The starting design is a 74-residue minibinder whose three helices sit against a helix and a neighbouring loop of its target, a nitroreductase family deazaflavin-dependent oxidoreductase from Crenarchaeota archaeon 13_1_40CM_3_53_5. Nothing here is measured: structures and binding effects alike are computational predictions.

Target sequence: MHSQHEGDEGLNTQRFLSASHTFWYRASGGRILTKMHGADVLLLTTTGRKTGKKRTTPLIYVQDGDNLAIVASNGGRDRDPTWWTNLQHNPRAQVQVKRERKTMTAEKAGPEDNVRLWSMLTKAYPAYDDYQKKTKRTIPIVILRPGSE

Starting binder: PLSRPELVERLAALAKSAANGGGGEEEFQRLFREHRRSLVRLYRRYSDDDDDDDDDAVRAIASFYKLYYNYNDQ

Co-folded model of the target and the binder:
């Protein structure tokens, strides 16, 4: 008899892949799985609005000076990803880029930054254009700014 | 004997090699079995999800090489 967690083996392949990605990224100290599909990847840790629990998501990003930019695409779905909802209630997040861990503050990109950053992000990961086509939601770009330390 | 950081790096190198057709999956499985308890403990330290049981942890860790083949939901 198999010992099974609630939700069985087919429940959420993407959940296990995301958890696996986060684990190996963290356990290696940011030495592996820092790229996906040729694009750079960070770990974003947000605080759950209702539960206060930490949630970590590996995300493609681009560097923009001292800032980082990420996309709340949710794969082209009509709803924001949970990490963006969390950031709208608590904009401080722990961010790991390779070996560096730091606290950053999130904000939604304004119209001019959105155009520029979308171009940069789609060059890194062209599928974002396809995701935007799947939804009437204007997919937000989120700017992560360094903290005072 | 390998330290935990060296173990993680070794396993990652084997998985990457296997994903690229360079072999190493058998050695990955051997090292995984040899260090299973330590790796599960390490997973729990770095995992956000406190509800995963040991089988879930093993599955998440062992799915690693699939990240190079099948992970496309960004």
């Amino acid at each position: 008899m198999h010992s099974q967690h609630e939700g069985d083996e087919g429940l959420n392949t993407q959940r296990f892949l995301s958890a696996s990605h986060t684990f190996w990224y963290r356990a290696s100290g940011g030495r592996i799985l820092t790229k996906m599909h040729g694009a750079d990847v960070l770990l974003l840790t947000t605080t759950g609005r209702k539960t206060g629990k930490k949630r970590t998501t590996p995300l493609i990003y681009v560097q923009d000076g001292d800032n980082l930019a990420i996309v709340a695409s949710n794969g082209g779905r009509d709803r924001d990803p949970t990490w963006w909802t969390n950031l709208q209630h608590n904009p401080r997040a722990q961010v790991q880029v390779k070996r560096e861990r730091k606290t950053m503050t999130a904000e939604k990109a304004g119209p001019e930054d959105n155009v520029r950053l979308w171009s940069m992000l789609t060059k890194a990961y062209p599928a974002y254009d396809d995701y935007q086509k799947k939804t009437k939601r204007t997919i937000p770009i989120v700017i992560l700014r360094p903290g005072s330390e | 004997p390998l330290s935990r950081p060296e173990l993680v790096e070794r396993l990652a190198a084997l998985a990457k090699s296997a994903a690229n057709g360079g072999g190493g999956e058998e050695e990955f499985q051997r090292l995984f079995r040899e260090h299973r308890r330590s790796l599960v403990r390490l997973y729990r330290r770095y995992s956000d999800d406190d509800d995963d049981d040991d089988d879930d942890a093993v599955r998440a860790i062992a799915s690693f090489y699939k990240l190079y083949y099948n992970y496309n939901d960004q």

All three binder helices gather around the target's Phe23 and Trp24. Helix 3 covers the most ground, running along the target from Phe16 to Trp24 and reaching its loop at Leu33, Met36 and His37. An acidic binder loop adds salt bridges to the target's Arg15 and Arg26.

## Ala12→Ile

In helix 1, the binder's Ala12 rests against the target's Ile32. What does Ala12→Ile do to binding?

Predicted binding is essentially unaltered, so the starting design remains the running best. Isoleucine reaches the target's Trp24 as well as Ile32, but contacts elsewhere are both made and lost, perhaps cancelling any benefit.

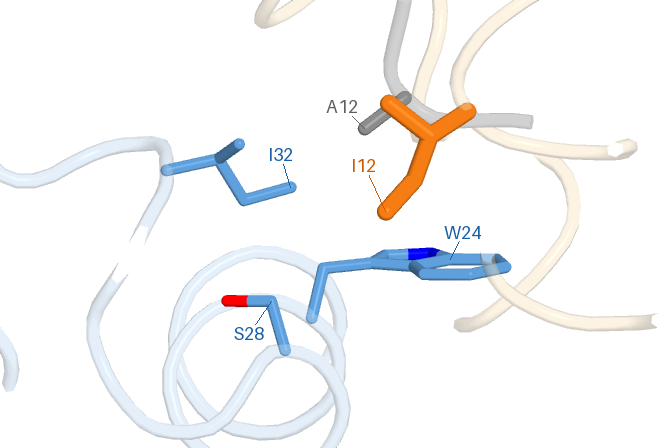
Ala12→Ile is shown with the old side chain in gray, the new one in orange, and the target's Trp24, Ser28 and Ile32 in blue. In every panel, a dashed line is a polar contact in that particular model; a bond that most other predictions lack is treated as absent in the text.

## Ala60→Ile

The binder's Ala60, in helix 3, makes a backbone hydrogen bond to the target's Ser20. Would a candidate with Ala60→Ile bind better or worse than the running best?

Better, the prediction says, and the edit is carried forward. Isoleucine keeps the hydrogen bond and settles against the target's Ala19 and Ser20, probably filling space that alanine's methyl group cannot reach.

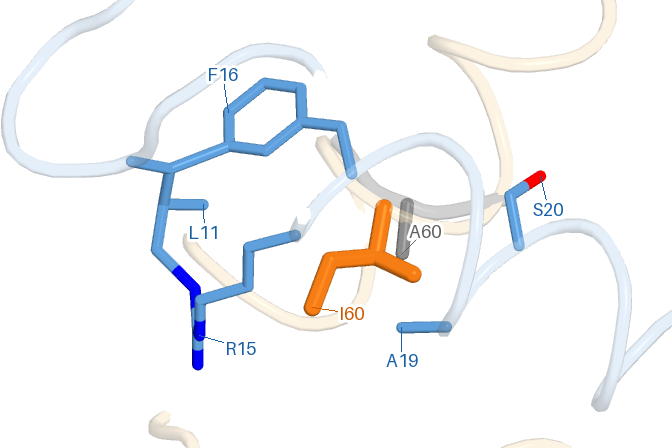
Ala60→Ile is shown beside the target's Phe16, Ala19 and Ser20.

## Tyr71→Phe

Late in helix 3, the binder's Tyr71 touches the target's His21 and Met36 and hydrogen-bonds to that histidine. Does Tyr71→Phe leave the target more firmly bound?

No, about as firmly in the prediction, and tyrosine stays. Phenylalanine keeps the Met36 contact but loses His21, while the binder's Asp51 gains a salt bridge to the target's Lys53. Either the hydroxyl matters little or its loss is offset.

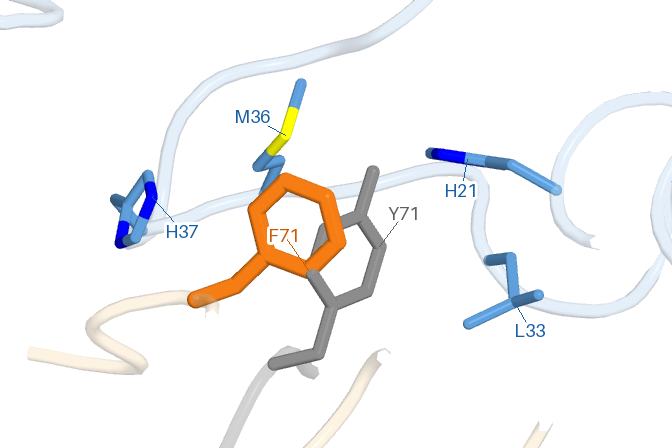
Tyr71→Phe appears with the target's His21, Leu33, Met36 and His37.

## Ser63→Arg

The binder's Ser63, in helix 3, only grazes the target's Phe16 and Ser20. Is complex formation favoured or disfavoured by Ser63→Arg?

Neither, as computed, so the running best stands. Arginine finds no lasting partner on the target, which may explain why its length and charge add nothing.

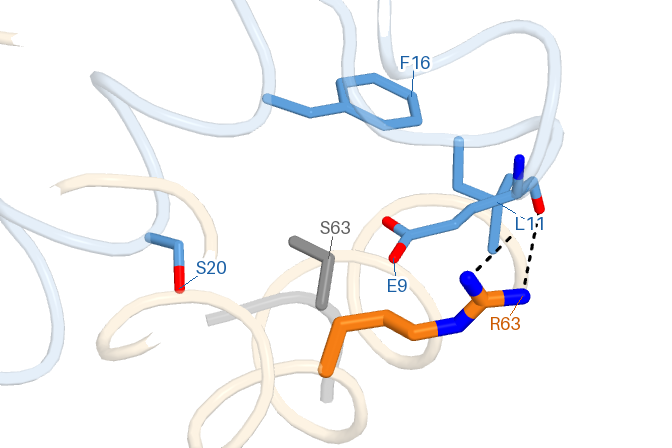
Ser63→Arg is drawn with the target's Glu9, Leu11, Phe16 and Ser20.

## Phe64→Ile

The binder's Phe64, in helix 3, lies against the target's Trp24 and Leu33. What is the consequence of Phe64→Ile for binding?

Predicted binding is greatly enhanced, and this candidate becomes the running best. Isoleucine touches the same residues, so the contacts alone do not explain the gain. One possibility is that a compact, branched side chain fits this hydrophobic spot more comfortably than a broad ring.

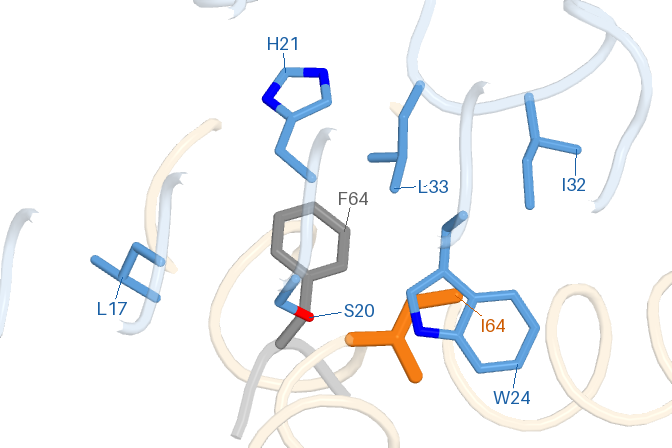
Phe64→Ile is shown among the target's Ser20, His21, Trp24, Ile32 and Leu33.

## Leu42→Val and Ile61→Lys

The binder's Leu42, in helix 2, touches the target's Phe23. Its Ile61, in helix 3, touches the target's Phe23 and Trp24 and makes a backbone hydrogen bond to the latter. Is a candidate with Leu42→Val and Ile61→Lys a better or worse binder?

Far worse by prediction, and both edits are dropped. The binder cannot be placed reliably on the target, so there are no new contacts to read. Burying a charged lysine against aromatic rings is a plausible cause, though the shorter valine may contribute.

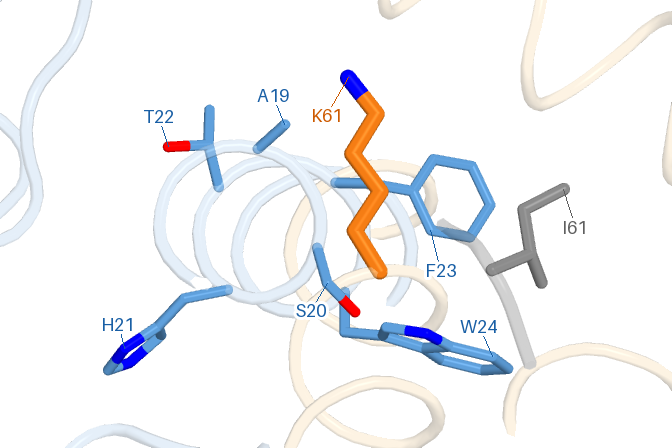
Ile61→Lys is shown near the target's Phe23 and Trp24, with the candidate laid onto the earlier design's pose.

## Leu67→Glu

In helix 3, the binder's Leu67 nestles among the target's Leu17, Ser20, His21 and Leu33. Is the target held more firmly after Leu67→Glu?

No, it is predicted to be held less firmly, so leucine stays. Glutamate merely brushes Leu17, and the binder's Tyr68 and Tyr71 lose contacts too. A carboxylate, which prefers water, seems a poor substitute in this partly greasy patch.

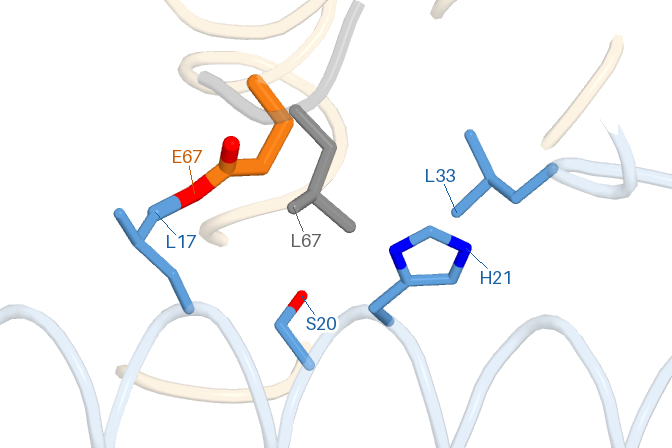
Leu67→Glu appears with the target's Leu17, Ser20, His21 and Leu33.

## Lys66→Gln

The binder's Lys66, in helix 3, leans on the target's Leu17. Does Lys66→Gln favour or disfavour the complex?

Neither: predicted formation is about the same, and the edit is not kept. Glutamine also leans on Leu17, suggesting that the contact uses the side chain's carbon stem and does not need a positive charge.

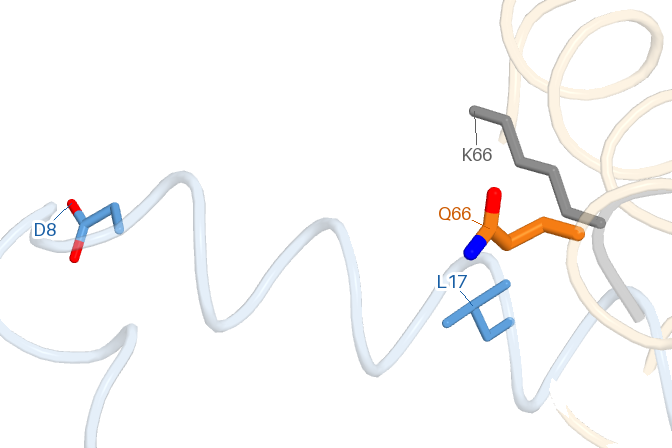
Lys66→Gln is drawn with the target's Asp8 and Leu17.

## Leu42→Glu and Asp73→Glu

The binder's Leu42 meets the target's Phe23 from helix 2, while Asp73, in the binder's tail, skims the target's His37. How does binding respond to Leu42→Glu with Asp73→Glu?

Predicted binding is reduced, and neither edit is kept. Glu42 still meets Phe23, Glu73 has no stable contact, and the binder's Asp48 loses its hydrogen bond to the backbone of the target's Thr56. A charge against the Phe23 ring is the likelier problem, but the edits are not tested separately.

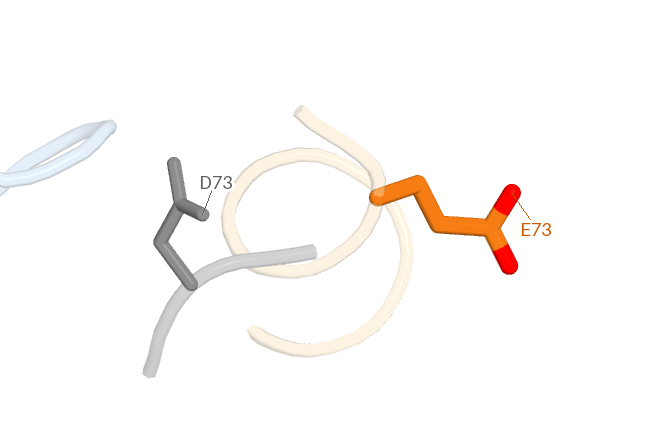
Asp73→Glu is shown with the old binder laid onto the new pose and no target residue close enough to draw.

## Asp73→Tyr

The binder's Asp73 has only that faint contact with the target's His37. If you were choosing a candidate to make, would Asp73→Tyr bind better or worse than the running best?

Neither; it is expected to bind about as well, and aspartate stays. Tyrosine reaches the target's Gln14, His21 and Met36 and hydrogen-bonds to His21, while the binder shifts position. The added contacts bring no evident gain, possibly because ordering a flexible tail has a cost.

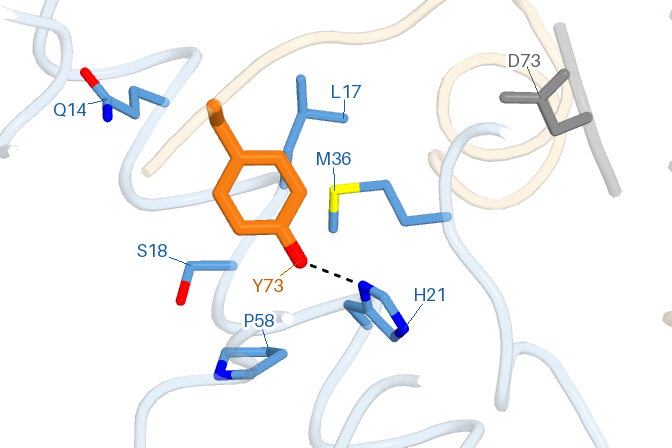
Asp73→Tyr is shown near the target's Gln14, His21 and Met36, with the old binder laid onto the new pose.

## Phe32→Ala and Ser63→Gly

The binder's Phe32, in helix 2, has no lasting contact with the target, and its Ser63, in helix 3, grazes the target's Phe16 and Ser20. Do Phe32→Ala and Ser63→Gly together give a firmer hold?

Yes, the modelled hold is firmer, and both edits join the running best. Contacts at these positions hardly change, but the binder's Ile64 gains a backbone hydrogen bond to the target's Ser20, and the binder's Ala12 leaves the target's Ile32. Glycine may let helix 3 settle closer, although neither edit can be credited alone.

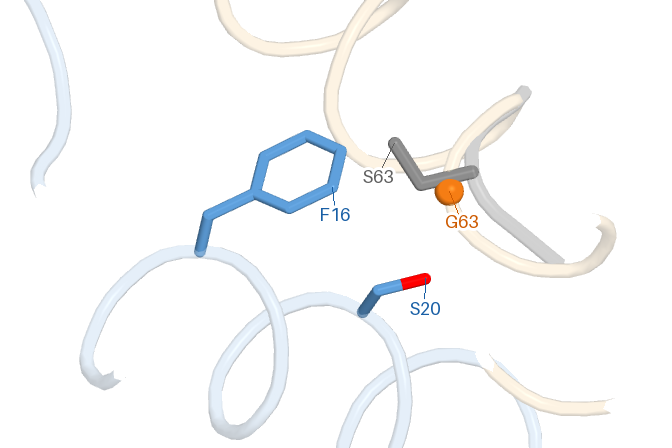
Ser63→Gly appears beside the target's Phe16 and Ser20.

## Val8→Ile and Tyr65→Ile

In helix 1, the binder's Val8 fits against the target's Trp24, Ala27 and Ser28. The binder's Tyr65, in helix 3, makes no consistent target contact. Is the complex favoured or disfavoured by Val8→Ile with Tyr65→Ile?

It is strongly disfavoured in the prediction, and the running best stands. No trustworthy bound arrangement emerges. Isoleucine might crowd a snug site at position 8, or losing Tyr65 might unsettle the binder's own fold.

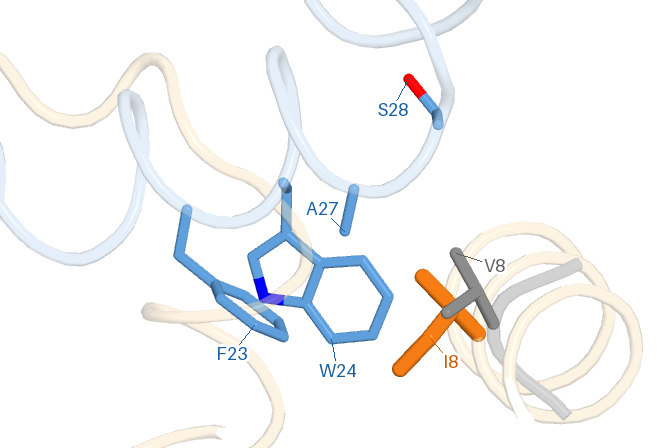
Val8→Ile is shown near the target's Trp24, Ala27 and Ser28, with the candidate laid onto the earlier design's pose.

## Arg59→Ala and Asn70→Ile

Along the binder's helix 3, Arg59 rests on the target's Phe16 and Asn70 just reaches the target's His37. What do Arg59→Ala and Asn70→Ile mean for binding?

Computed binding is little altered, so neither is kept. Ala59 nearly lets go of Phe16, while Ile70 picks up the target's Leu17. A loss and a gain could be cancelling, or both could be unimportant.

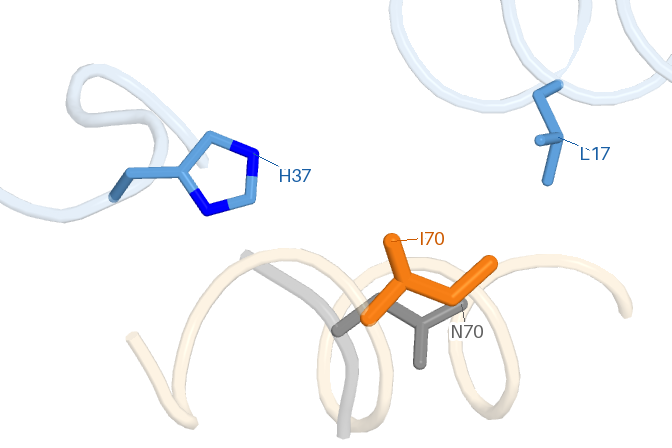
Asn70→Ile is drawn with the target's Leu17 and His37.

## Asp48→Tyr and Tyr71→Ala

From the binder's acidic loop, Asp48 forms a salt bridge with the target's Arg26, touches its Lys54 and hydrogen-bonds to its Thr56. In helix 3, the binder's Tyr71 now touches the target's Met36 and bonds backbone to backbone with its His37. Would Asp48→Tyr with Tyr71→Ala make a better or worse binder?

Much worse; predicted binding drops sharply, and both edits are discarded. Tyr48 lies against the target's Arg26, Thr45 and Lys54 without the salt bridge or hydrogen bonds. Ala71 loses Met36 and scarcely reaches His37. Two anchors seem to be weakened at once, and their shares of the loss are unknown.

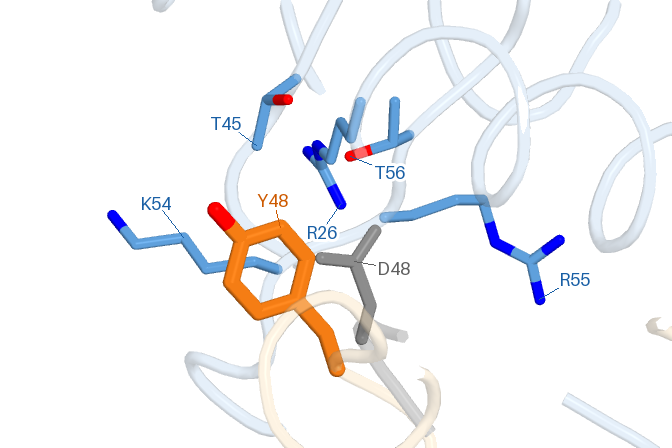
Asp48→Tyr appears among the target's Arg26, Thr45, Lys54 and Thr56.

## Tyr68→Glu

The binder's Tyr68, in helix 3, sits against the target's Leu33. Does Tyr68→Glu tighten the hold on the target?

No, the predicted hold is far weaker, and tyrosine stays. Glutamate makes no lasting contact, and the binder shifts. The ring probably provides hydrophobic cover for Leu33 that a charged side chain cannot.

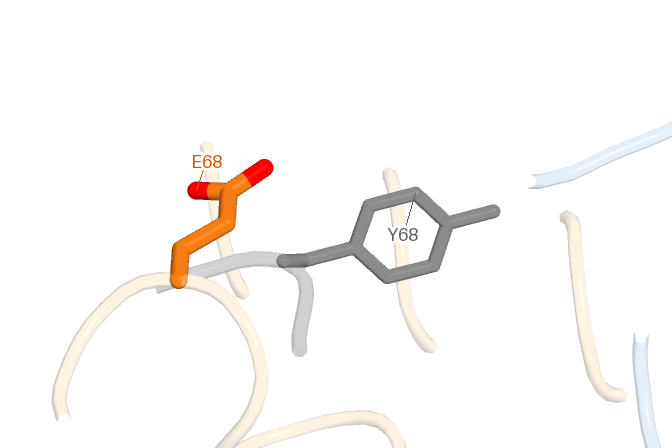
Tyr68→Glu is shown with the old binder laid onto the new pose and no target residue near enough to draw.

## Lys66→Glu

The binder's Lys66 still leans on the target's Leu17 from helix 3. Is complex formation favoured or disfavoured by Lys66→Glu?

Heavily disfavoured, as modelled, so lysine remains. Glutamate hardly reaches Leu17, and the binder changes position. Since neutral glutamine was tolerated earlier, the likely trouble is the added negative charge, which might be repelled by acidic residues near the target's N-terminus.

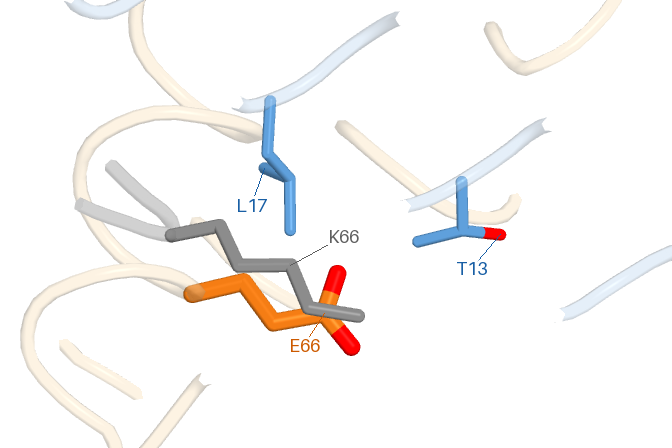
Lys66→Glu is drawn with the target's Thr13 and Leu17.

## Asn70→Ile

The binder's Asn70, in helix 3, lightly brushes the target's His37. What does Asn70→Ile alone do to binding?

Predicted binding is about the same, and the edit is not kept. Isoleucine again meets the target's Leu17 without evident benefit. This suggests that Arg59→Ala, its earlier companion, also has little effect.

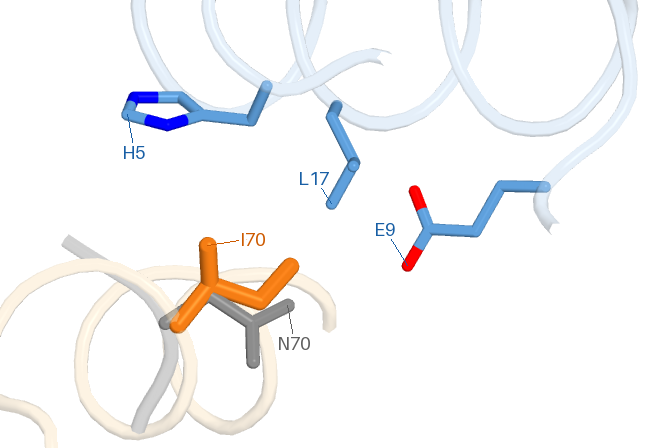
Asn70→Ile appears with the target's His5, Glu9 and Leu17.

## What this target wants

The best design overall carries Phe32→Ala, Ala60→Ile, Ser63→Gly and Phe64→Ile. It is predicted to bind far better than the start, with a confidently modelled interface.

Final binder: PLSRPELVERLAALAKSAANGGGGEEEFQRLAREHRRSLVRLYRRYSDDDDDDDDDAVRIIAGIYKLYYNYNDQ

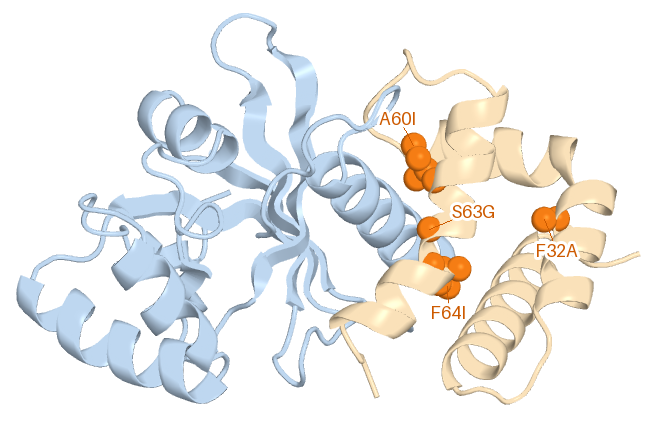
The whole final complex is shown with the target in pale blue, the binder in pale orange, and the side chains that differ from the start as orange spheres.

The predictions favour a well-fitted hydrophobic face around the target's Phe23, Trp24 and Leu33. The clearest preferences are for isoleucine at binder position 60, where it replaces a smaller residue, and at 64, where it replaces a larger one. The binder's Leu67 and Tyr68 extend that face, and its Val8, Leu42, Tyr43, Tyr46 and Ile61 surround the target's aromatic pair, though none of these five is tested alone. Glycine at binder position 63 and alanine at 32 are favoured as a pair.

At the edges, the predictions support keeping the binder's Asp48, with its polar bonds to the target's Arg26 and Thr56, together with an aromatic ring at binder position 71 against the target's Met36. They disfavour glutamate at binder positions 66, 67 and 68, and paired edits suggest avoiding charge at 42 and 61. Larger side chains at binder positions 12, 70 and 73 add contacts without improving predicted binding, so fit at the centre of the interface appears to matter more than extra reach at its rim.